# Side-chain changes in a minibinder against a BrnT family toxin

The target was a bacterial BrnT family toxin: MKLVWDTQKRNKNLQKHGLAFEDADQVFMRPTLEFLDDRFEYGEDRWIAIGMLGVQCVALVYTEQGEALRVISMRKATKEEQNAYEKAVLF

The starting design was a 66-residue minibinder: QSEKEIVREFIARLRGASSLEEVLEAIEAFSDKIEDVEVQLSGDTAVVVYRVRGSPRWYLYEFELQ

Modelled complex:
Amino acid sequence: MKLVWDTQKRNKNLQKHGLAFEDADQVFMRPTLEFLDDRFEYGEDRWIAIGMLGVQCVALVYTEQGEALRVISMRKATKEEQNAYEKAVLF
Amino acid sequence: QSEKEIVREFIARLRGASSLEEVLEAIEAFSDKIEDVEVQLSGDTAVVVYRVRGSPRWYLYEFELQ
């Protein structure tokens, strides 16, 4: 899987959330629960993937860029997102 | 046809549904492309969870019945 990102956004995300975009491919190596955010104000469709990074449930926002995925942000999943993930993926 | 294109088409079909019966019809119309479908209703809010056939990714779409 090929991932790309903006370096300044990667650094800000790491500072704010303690999560490195370099780890996003690990999230996709396990099952994910995904949502499409197709609001026209973005100019492109954004996807939210709820998945696991180690023992932590995370929310990864990305868009498609050719055959690569462009990582936009990564943060801890909310309790609601984690509950949805567990219900869909684990059962 | 790509996985994300299938998802977008299915969402478009679900968005027009006004009843559980129409949701089930939409699922049947996509049965050759999606699998492992679960539907939940709470009032007029529907939640559909599914996979595209052959994909490890789960998708969730939440919407209001029309």

The site lay mainly on the target's β-strands, where the hydrophobic Leu33, Phe35, Leu36 and Trp47 sat among the acidic Glu34, Asp38, Asp45 and Glu64. All structures and binding effects described here, however plausible, were computed rather than measured.

On the binder's first helix, Lys4, Arg8 and Arg15 formed salt bridges with those acids, while Val7 and Ile11 rested on target Trp47 and Leu36, respectively. The binder's third strand, carrying Trp58, Tyr59 and Leu60, paired backbone to backbone with target Thr32 and Glu34. Arg57, in the preceding loop, reached target Phe28, Glu34 and Tyr62.

## Glutamine 40 to tryptophan

Changing glutamine 40 to tryptophan in the binder was expected to lower affinity. On the first strand, glutamine had only grazed target Lys87, whereas tryptophan packed against it. The added contact did not explain the loss, and the starting design remained the running best.

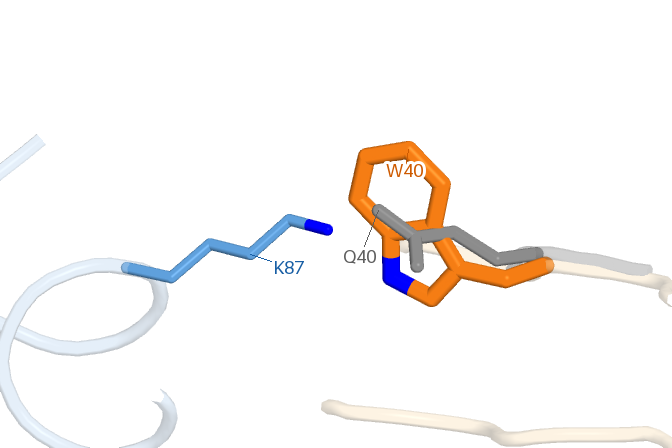
Glutamine 40 to tryptophan beside target Lys87, with the old side chain gray, the new one orange and target residues blue. In every panel, a dashed line is a polar contact in that particular model; the text goes by what most predictions agree on, which may be fewer bonds.

## Arginine 15 to leucine, proline 56 to aspartate, tyrosine 59 to tryptophan, leucine 60 to tyrosine

Benchmarked against the running best, this four-change variant ranked lower for predicted binding. Leu15 gave up the salt bridge to target Asp38, while positions 56, 59 and 60 kept their partners. Binder Lys4 switched its salt bridge from target Glu34 to Glu64, and Arg57 left target Phe28. No single change could be blamed.

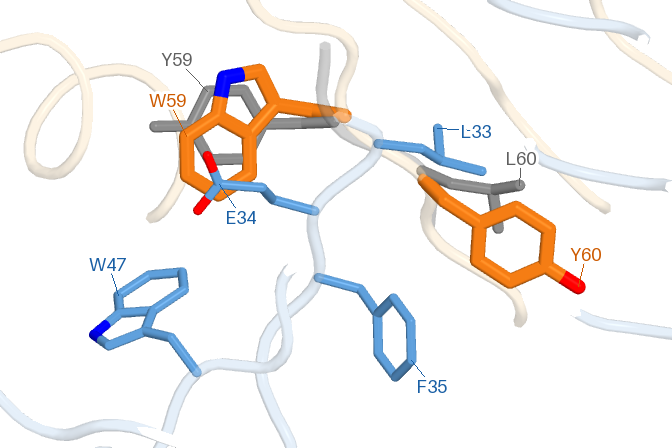
Leucine 60 to tyrosine and tyrosine 59 to tryptophan, with target Leu33, Glu34, Phe35 and Trp47.

## Arginine 15 to methionine, tyrosine 59 to histidine

Together, these changes seemed to hurt modelled binding severely. Uncharged Met15 lost the pairing with target Asp38, and the smaller His59 ring touched target Glu34 but no longer Trp47. Binder Arg57 again left target Phe28. Lost charge pairing and lost aromatic packing may both have contributed.

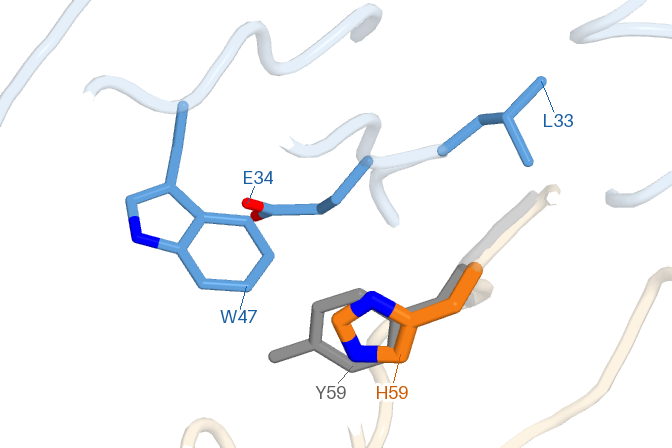
Tyrosine 59 to histidine, with target Leu33, Glu34 and Trp47.

## Lysine 4 to methionine, arginine 57 to lysine

This pair of changes was expected to lower affinity sharply. Met4 still lay against target Trp47 and Glu64, and Lys57 against Glu34, but both positions lost their salt bridges to Glu34 and hydrogen bonds to Tyr62. Packing alone apparently could not replace that polar network.

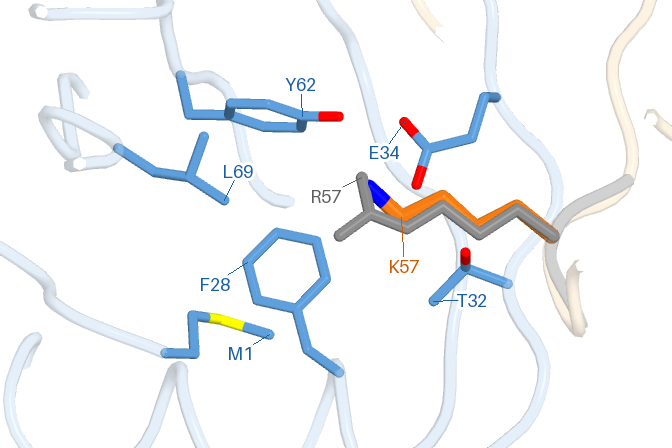
Arginine 57 to lysine, with target Phe28, Thr32, Glu34 and Tyr62.

## Lysine 4 to tyrosine, glutamine 40 to asparagine, arginine 57 to leucine, leucine 60 to isoleucine

Against the running best, this variant ranked far lower for predicted binding. It could not be placed reliably on the target, so its contacts were unknown. Removing both positive charges that had paired with target Glu34 was one possible cause.

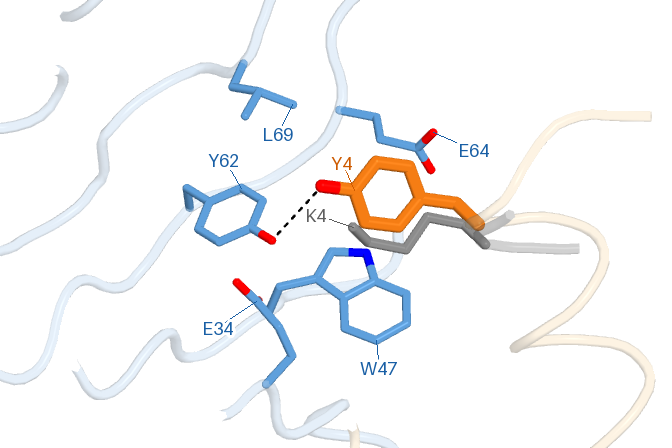
Lysine 4 to tyrosine, with target Glu34, Trp47, Tyr62 and Glu64.

## Lysine 4 to aspartate

On its own, lysine 4 to aspartate seemed to hurt predicted binding greatly. No dependable bound arrangement emerged. A short, negative side chain had replaced a long, positive one beside target Glu34 and Glu64, probably turning attraction into repulsion.

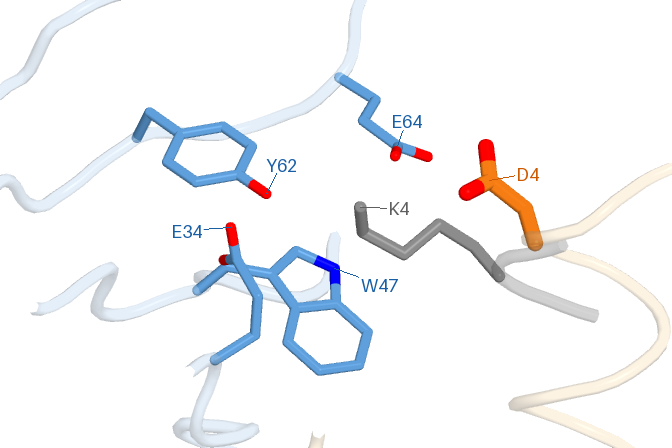
Lysine 4 to aspartate, with target Glu34, Trp47, Tyr62 and Glu64.

## Glutamine 40 to methionine, leucine 60 to proline

These two changes were expected to reduce affinity greatly, and the binder's placement became uncertain. Leu60 had covered target Leu33 and Phe35 and hydrogen-bonded to the Glu34 backbone. Proline lacks an amide hydrogen and fits β-strands poorly, so it may have broken the pairing, although its effect was not isolated.

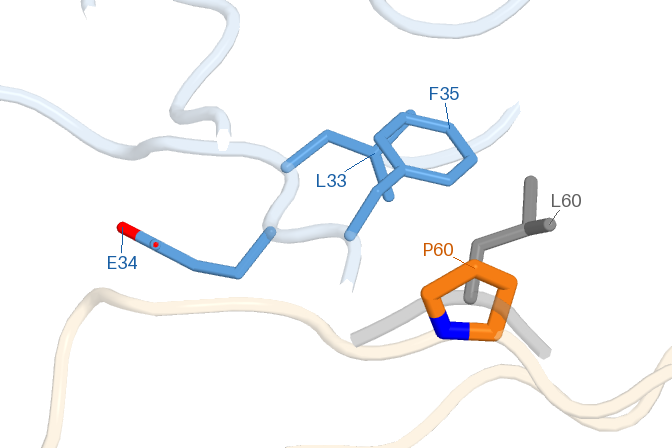
Leucine 60 to proline, with target Leu33, Glu34 and Phe35.

## Arginine 57 to glutamine

Compared with the running best, the arginine 57 to glutamine variant ranked far lower for computed binding. Arginine had packed against target Phe28, formed a salt bridge with Glu34 and hydrogen-bonded to Tyr62. Glutamine offered only a hydrogen bond to Glu34, while binder Arg8 gained packing on target Asp45. Whether the lost contacts or glutamine itself caused the drop was unclear.

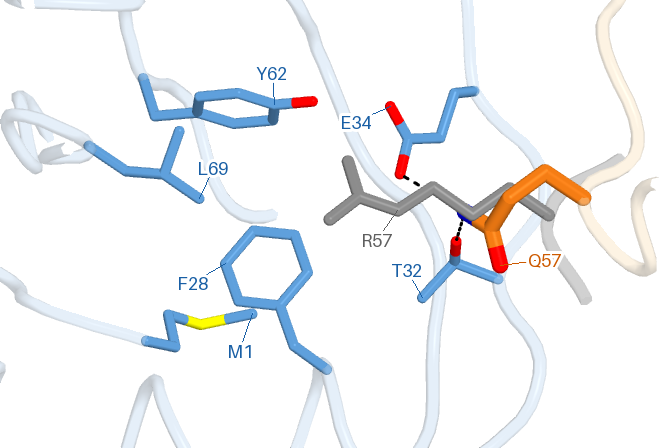
Arginine 57 to glutamine, with target Phe28, Thr32, Glu34 and Tyr62.

## Arginine 8 to asparagine, tryptophan 58 to tyrosine

This combination seemed to hurt predicted binding. Asn8 replaced salt bridges to target Asp45 and Glu64 with a hydrogen bond to Asp45, while Tyr58 kept tryptophan's partners. Binder Ile11 lost target Leu36, although Lys4 gained a salt bridge to Glu64. A neutral residue 8 may have suited this acidic patch less well.

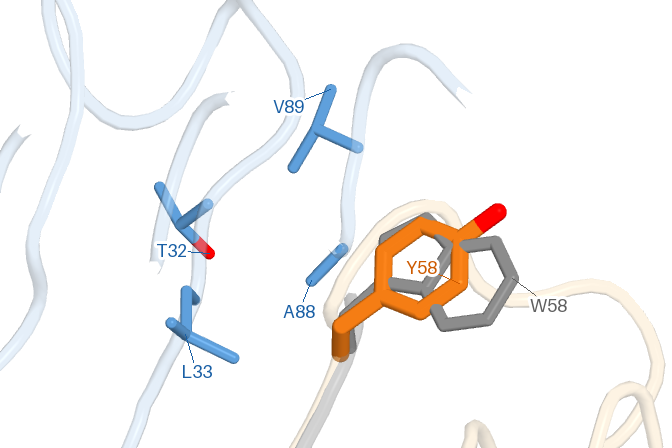
Tryptophan 58 to tyrosine, with target Thr32, Leu33, Ala88 and Val89.

## Arginine 57 to alanine

Changing arginine 57 to alanine was expected to raise affinity, and this variant became the running best. Alanine gave up the contacts with target Phe28 and Tyr62 and merely brushed Thr32 and Glu34, so contacts did not explain the gain. Given the glutamine result, the loop may have accommodated a very small side chain more easily than a longer substitute.

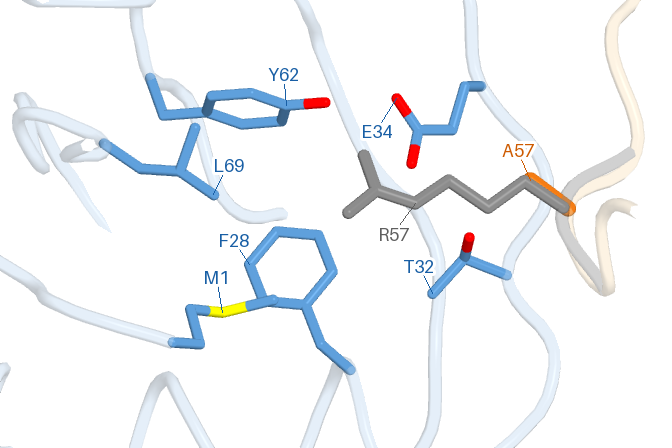
Arginine 57 to alanine, with target Phe28, Thr32, Glu34 and Tyr62.

## Arginine 8 to lysine, leucine 60 to methionine

Benchmarked against the running best, now carrying Ala57, this variant ranked higher for predicted binding, and both changes were kept. Lys8 retained the salt bridge to target Asp45 and packing on Trp47, but not the bridge to Glu64. Met60 preserved leucine's contacts and also reached target Ala84. Its longer, flexible side chain may have fitted that hydrophobic surface better, though neither change was tested alone.

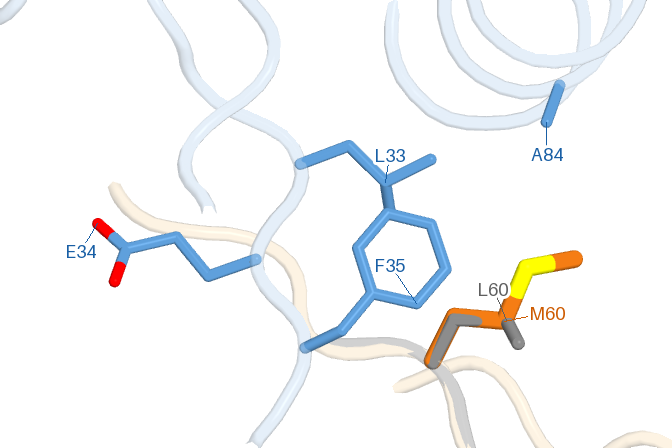
Leucine 60 to methionine, with target Leu33, Glu34, Phe35 and Ala84.

## Lysine 8 to arginine, glutamine 40 to glutamate, alanine 57 to leucine, tryptophan 58 to serine

These changes together seemed to hurt modelled binding badly. Ser58 kept its backbone hydrogen bonds but lost the packing on target Leu33 and Val89, plausibly leaving them exposed. Arg8 no longer covered target Trp47, and binder Lys4 lost its salt bridge to Glu34. Neither a Glu40 salt bridge to target Lys87 nor Leu57 packing on Glu34 compensated.

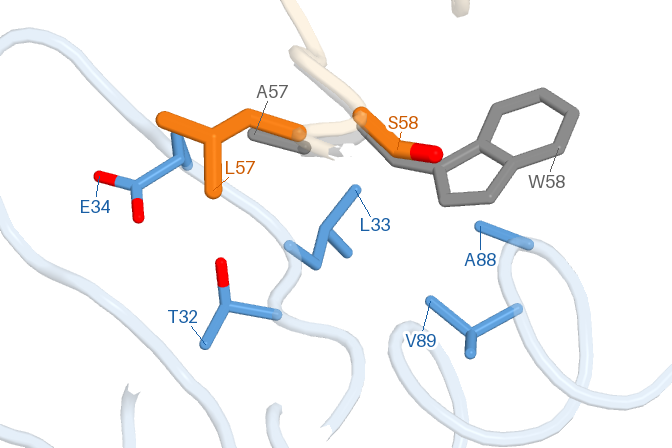
Tryptophan 58 to serine and alanine 57 to leucine, with target Thr32, Leu33, Glu34 and Val89.

## Valine 7 to aspartate, isoleucine 11 to leucine, arginine 15 to methionine, valine 49 to proline

This set of changes was expected to lower affinity steeply. The binder sat differently, with Leu11 on target Trp47 instead of Leu36, and Pro49, in the second strand, on target Pro31. Asp7 and Met15 made no lasting contact. Charge at a hydrophobic contact, or proline within a strand, could have driven the shift.

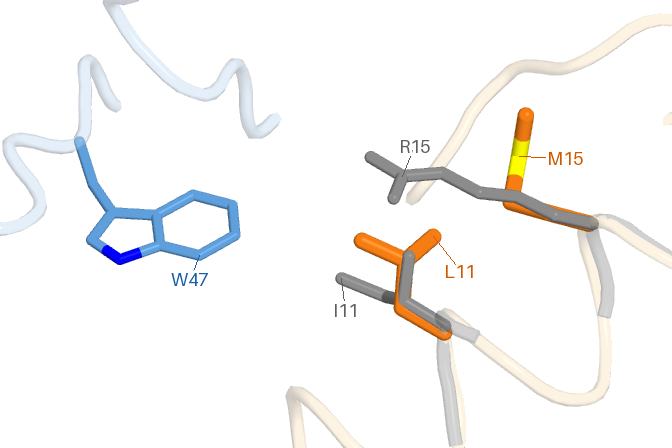
Isoleucine 11 to leucine and arginine 15 to methionine, with target Trp47 and the old binder overlaid on the new pose.

## Lysine 4 to arginine, glutamate 9 to leucine, glutamine 40 to aspartate, tyrosine 59 to tryptophan

Set against the running best, this variant ranked higher for predicted binding, and all four changes were carried forward. Arg4 kept lysine's contacts with target Trp47 and Tyr62 but formed its salt bridge with Glu64 instead of Glu34. Asp40 turned a hydrogen bond to target Lys87 into a salt bridge, and the larger Trp59 ring added target Phe35. Leu9 stayed clear of the target. Charge pairing and broader packing may have helped, but Trp59 had also appeared in a lower-ranked variant.

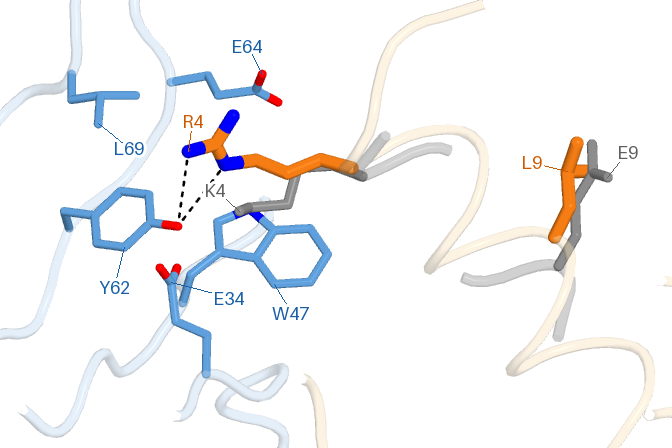
Lysine 4 to arginine and glutamate 9 to leucine, with target Glu34, Trp47, Tyr62 and Glu64.

## Arginine 4 to lysine, valine 7 to aspartate, lysine 8 to arginine, alanine 57 to lysine

Jointly, these changes seemed very harmful to predicted binding. Lys4 kept arginine's contacts and Lys57 gained a salt bridge to target Glu34. However, Asp7 and Arg8 lost target Trp47, Arg8 scarcely reached Asp45, and binder Trp59 left Phe35. As before, aspartate may have been a poor substitute for valine against an aromatic ring.

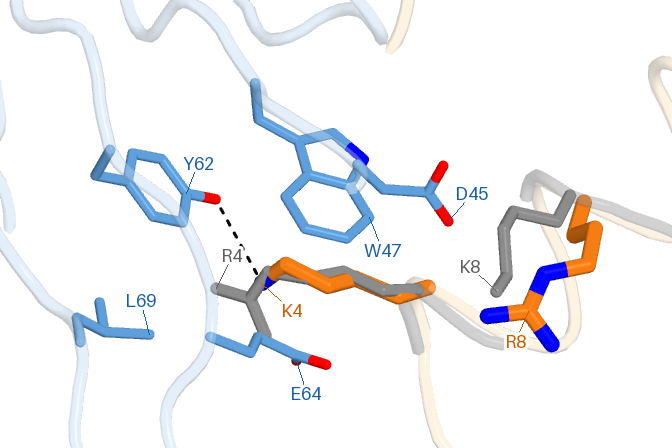
Arginine 4 to lysine and lysine 8 to arginine, with target Asp45, Trp47, Tyr62 and Glu64.

## Serine 55 to glycine

Changing serine 55 to glycine was expected to leave affinity about intact, and it was not kept. Neither loop residue engaged the target. Binder Ala57 gained packing on target Glu34 while Trp59 lost Phe35, with no evident net effect.

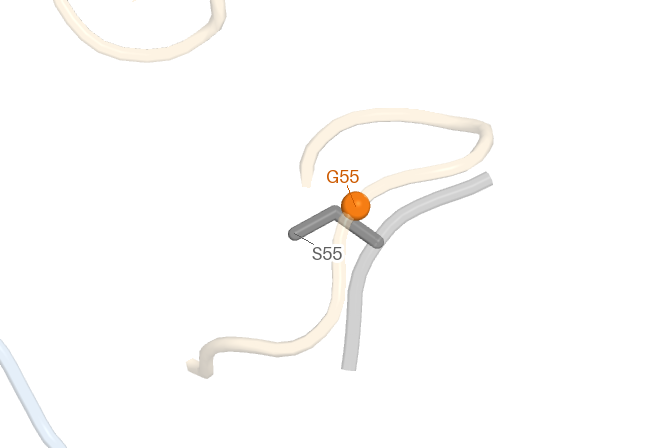
Serine 55 to glycine, with no target residue close enough to draw.

## Glutamate 38 to serine, proline 56 to glycine

This variant ranked about equally with the running best for predicted binding and did not replace it. Position 38 on the first strand and position 56 in the loop lacked persistent target contacts before and after, which probably explained the tolerance.

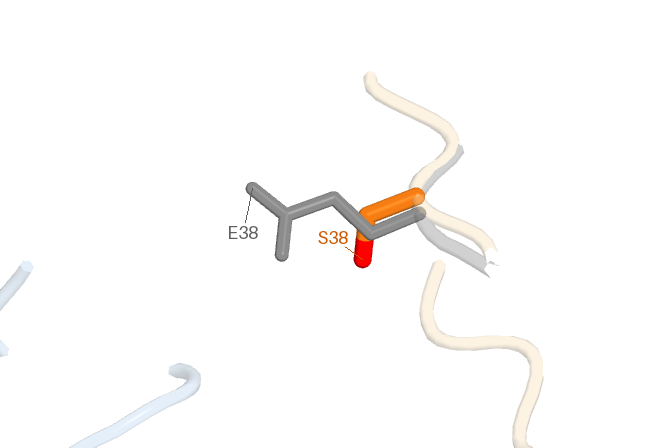
Glutamate 38 to serine, with no target residue near enough to show.

## Aspartate 44 to arginine

Aspartate 44 to arginine seemed to matter little for modelled binding, and the running best stood. Neither side chain made steady contact from this loop, so the charge reversal was presumably too remote to count.

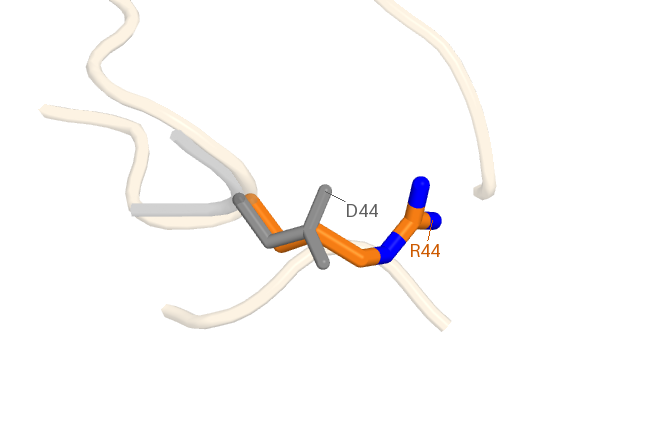
Aspartate 44 to arginine, with no target residue in drawing range.

## The final design and what the predictions favored

The overall best design carried Arg4, Lys8, Leu9, Asp40, Ala57, Trp59 and Met60. It ranked far above the start for predicted binding, with a confidently modelled interface.

Its sequence was: QSEREIVKLFIARLRGASSLEEVLEAIEAFSDKIEDVEVDLSGDTAVVVYRVRGSPAWWMYEFELQ

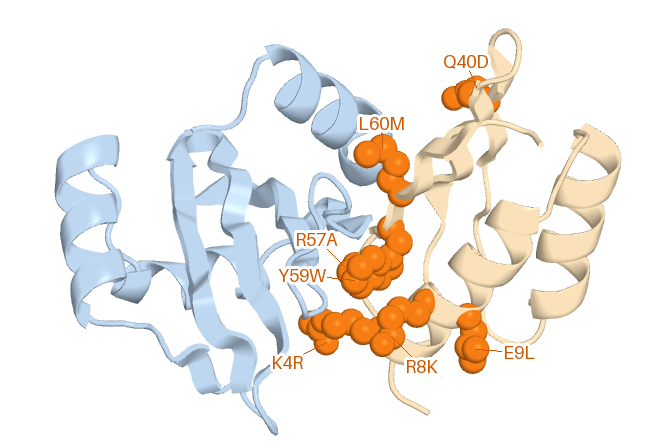
The whole final complex, with the target pale blue, the binder pale orange and side chains that differ from the start as orange spheres.

On the binder's helix, the predictions favored long, positive side chains at positions 4 and 8, facing target Glu64 and Asp45, and hydrophobic ones at 7 and 11, over Trp47 and Leu36. On the third strand, they favored intact backbone pairing with target Thr32 and Glu34, large aromatic rings at 58 and 59, and a flexible hydrophobic residue at 60, together covering target Leu33, Phe35, Trp47 and Val89. Aspartate at 40 complemented target Lys87. Alanine at 57 was the only gain isolated by a single change, and most other preferences were inferred from combinations.

The clearest choices to avoid were aspartate at 4, glutamine at 57 and tryptophan at 40. Combined changes also argued against aspartate at 7, a neutral residue at 8, serine at 58, histidine at 59 and proline within the strands. Every variant that replaced Arg15 ranked lower, although its salt bridge was absent from the final interface. Binder positions 38, 44, 55 and 56 tolerated substitutions that left them out of contact with the target.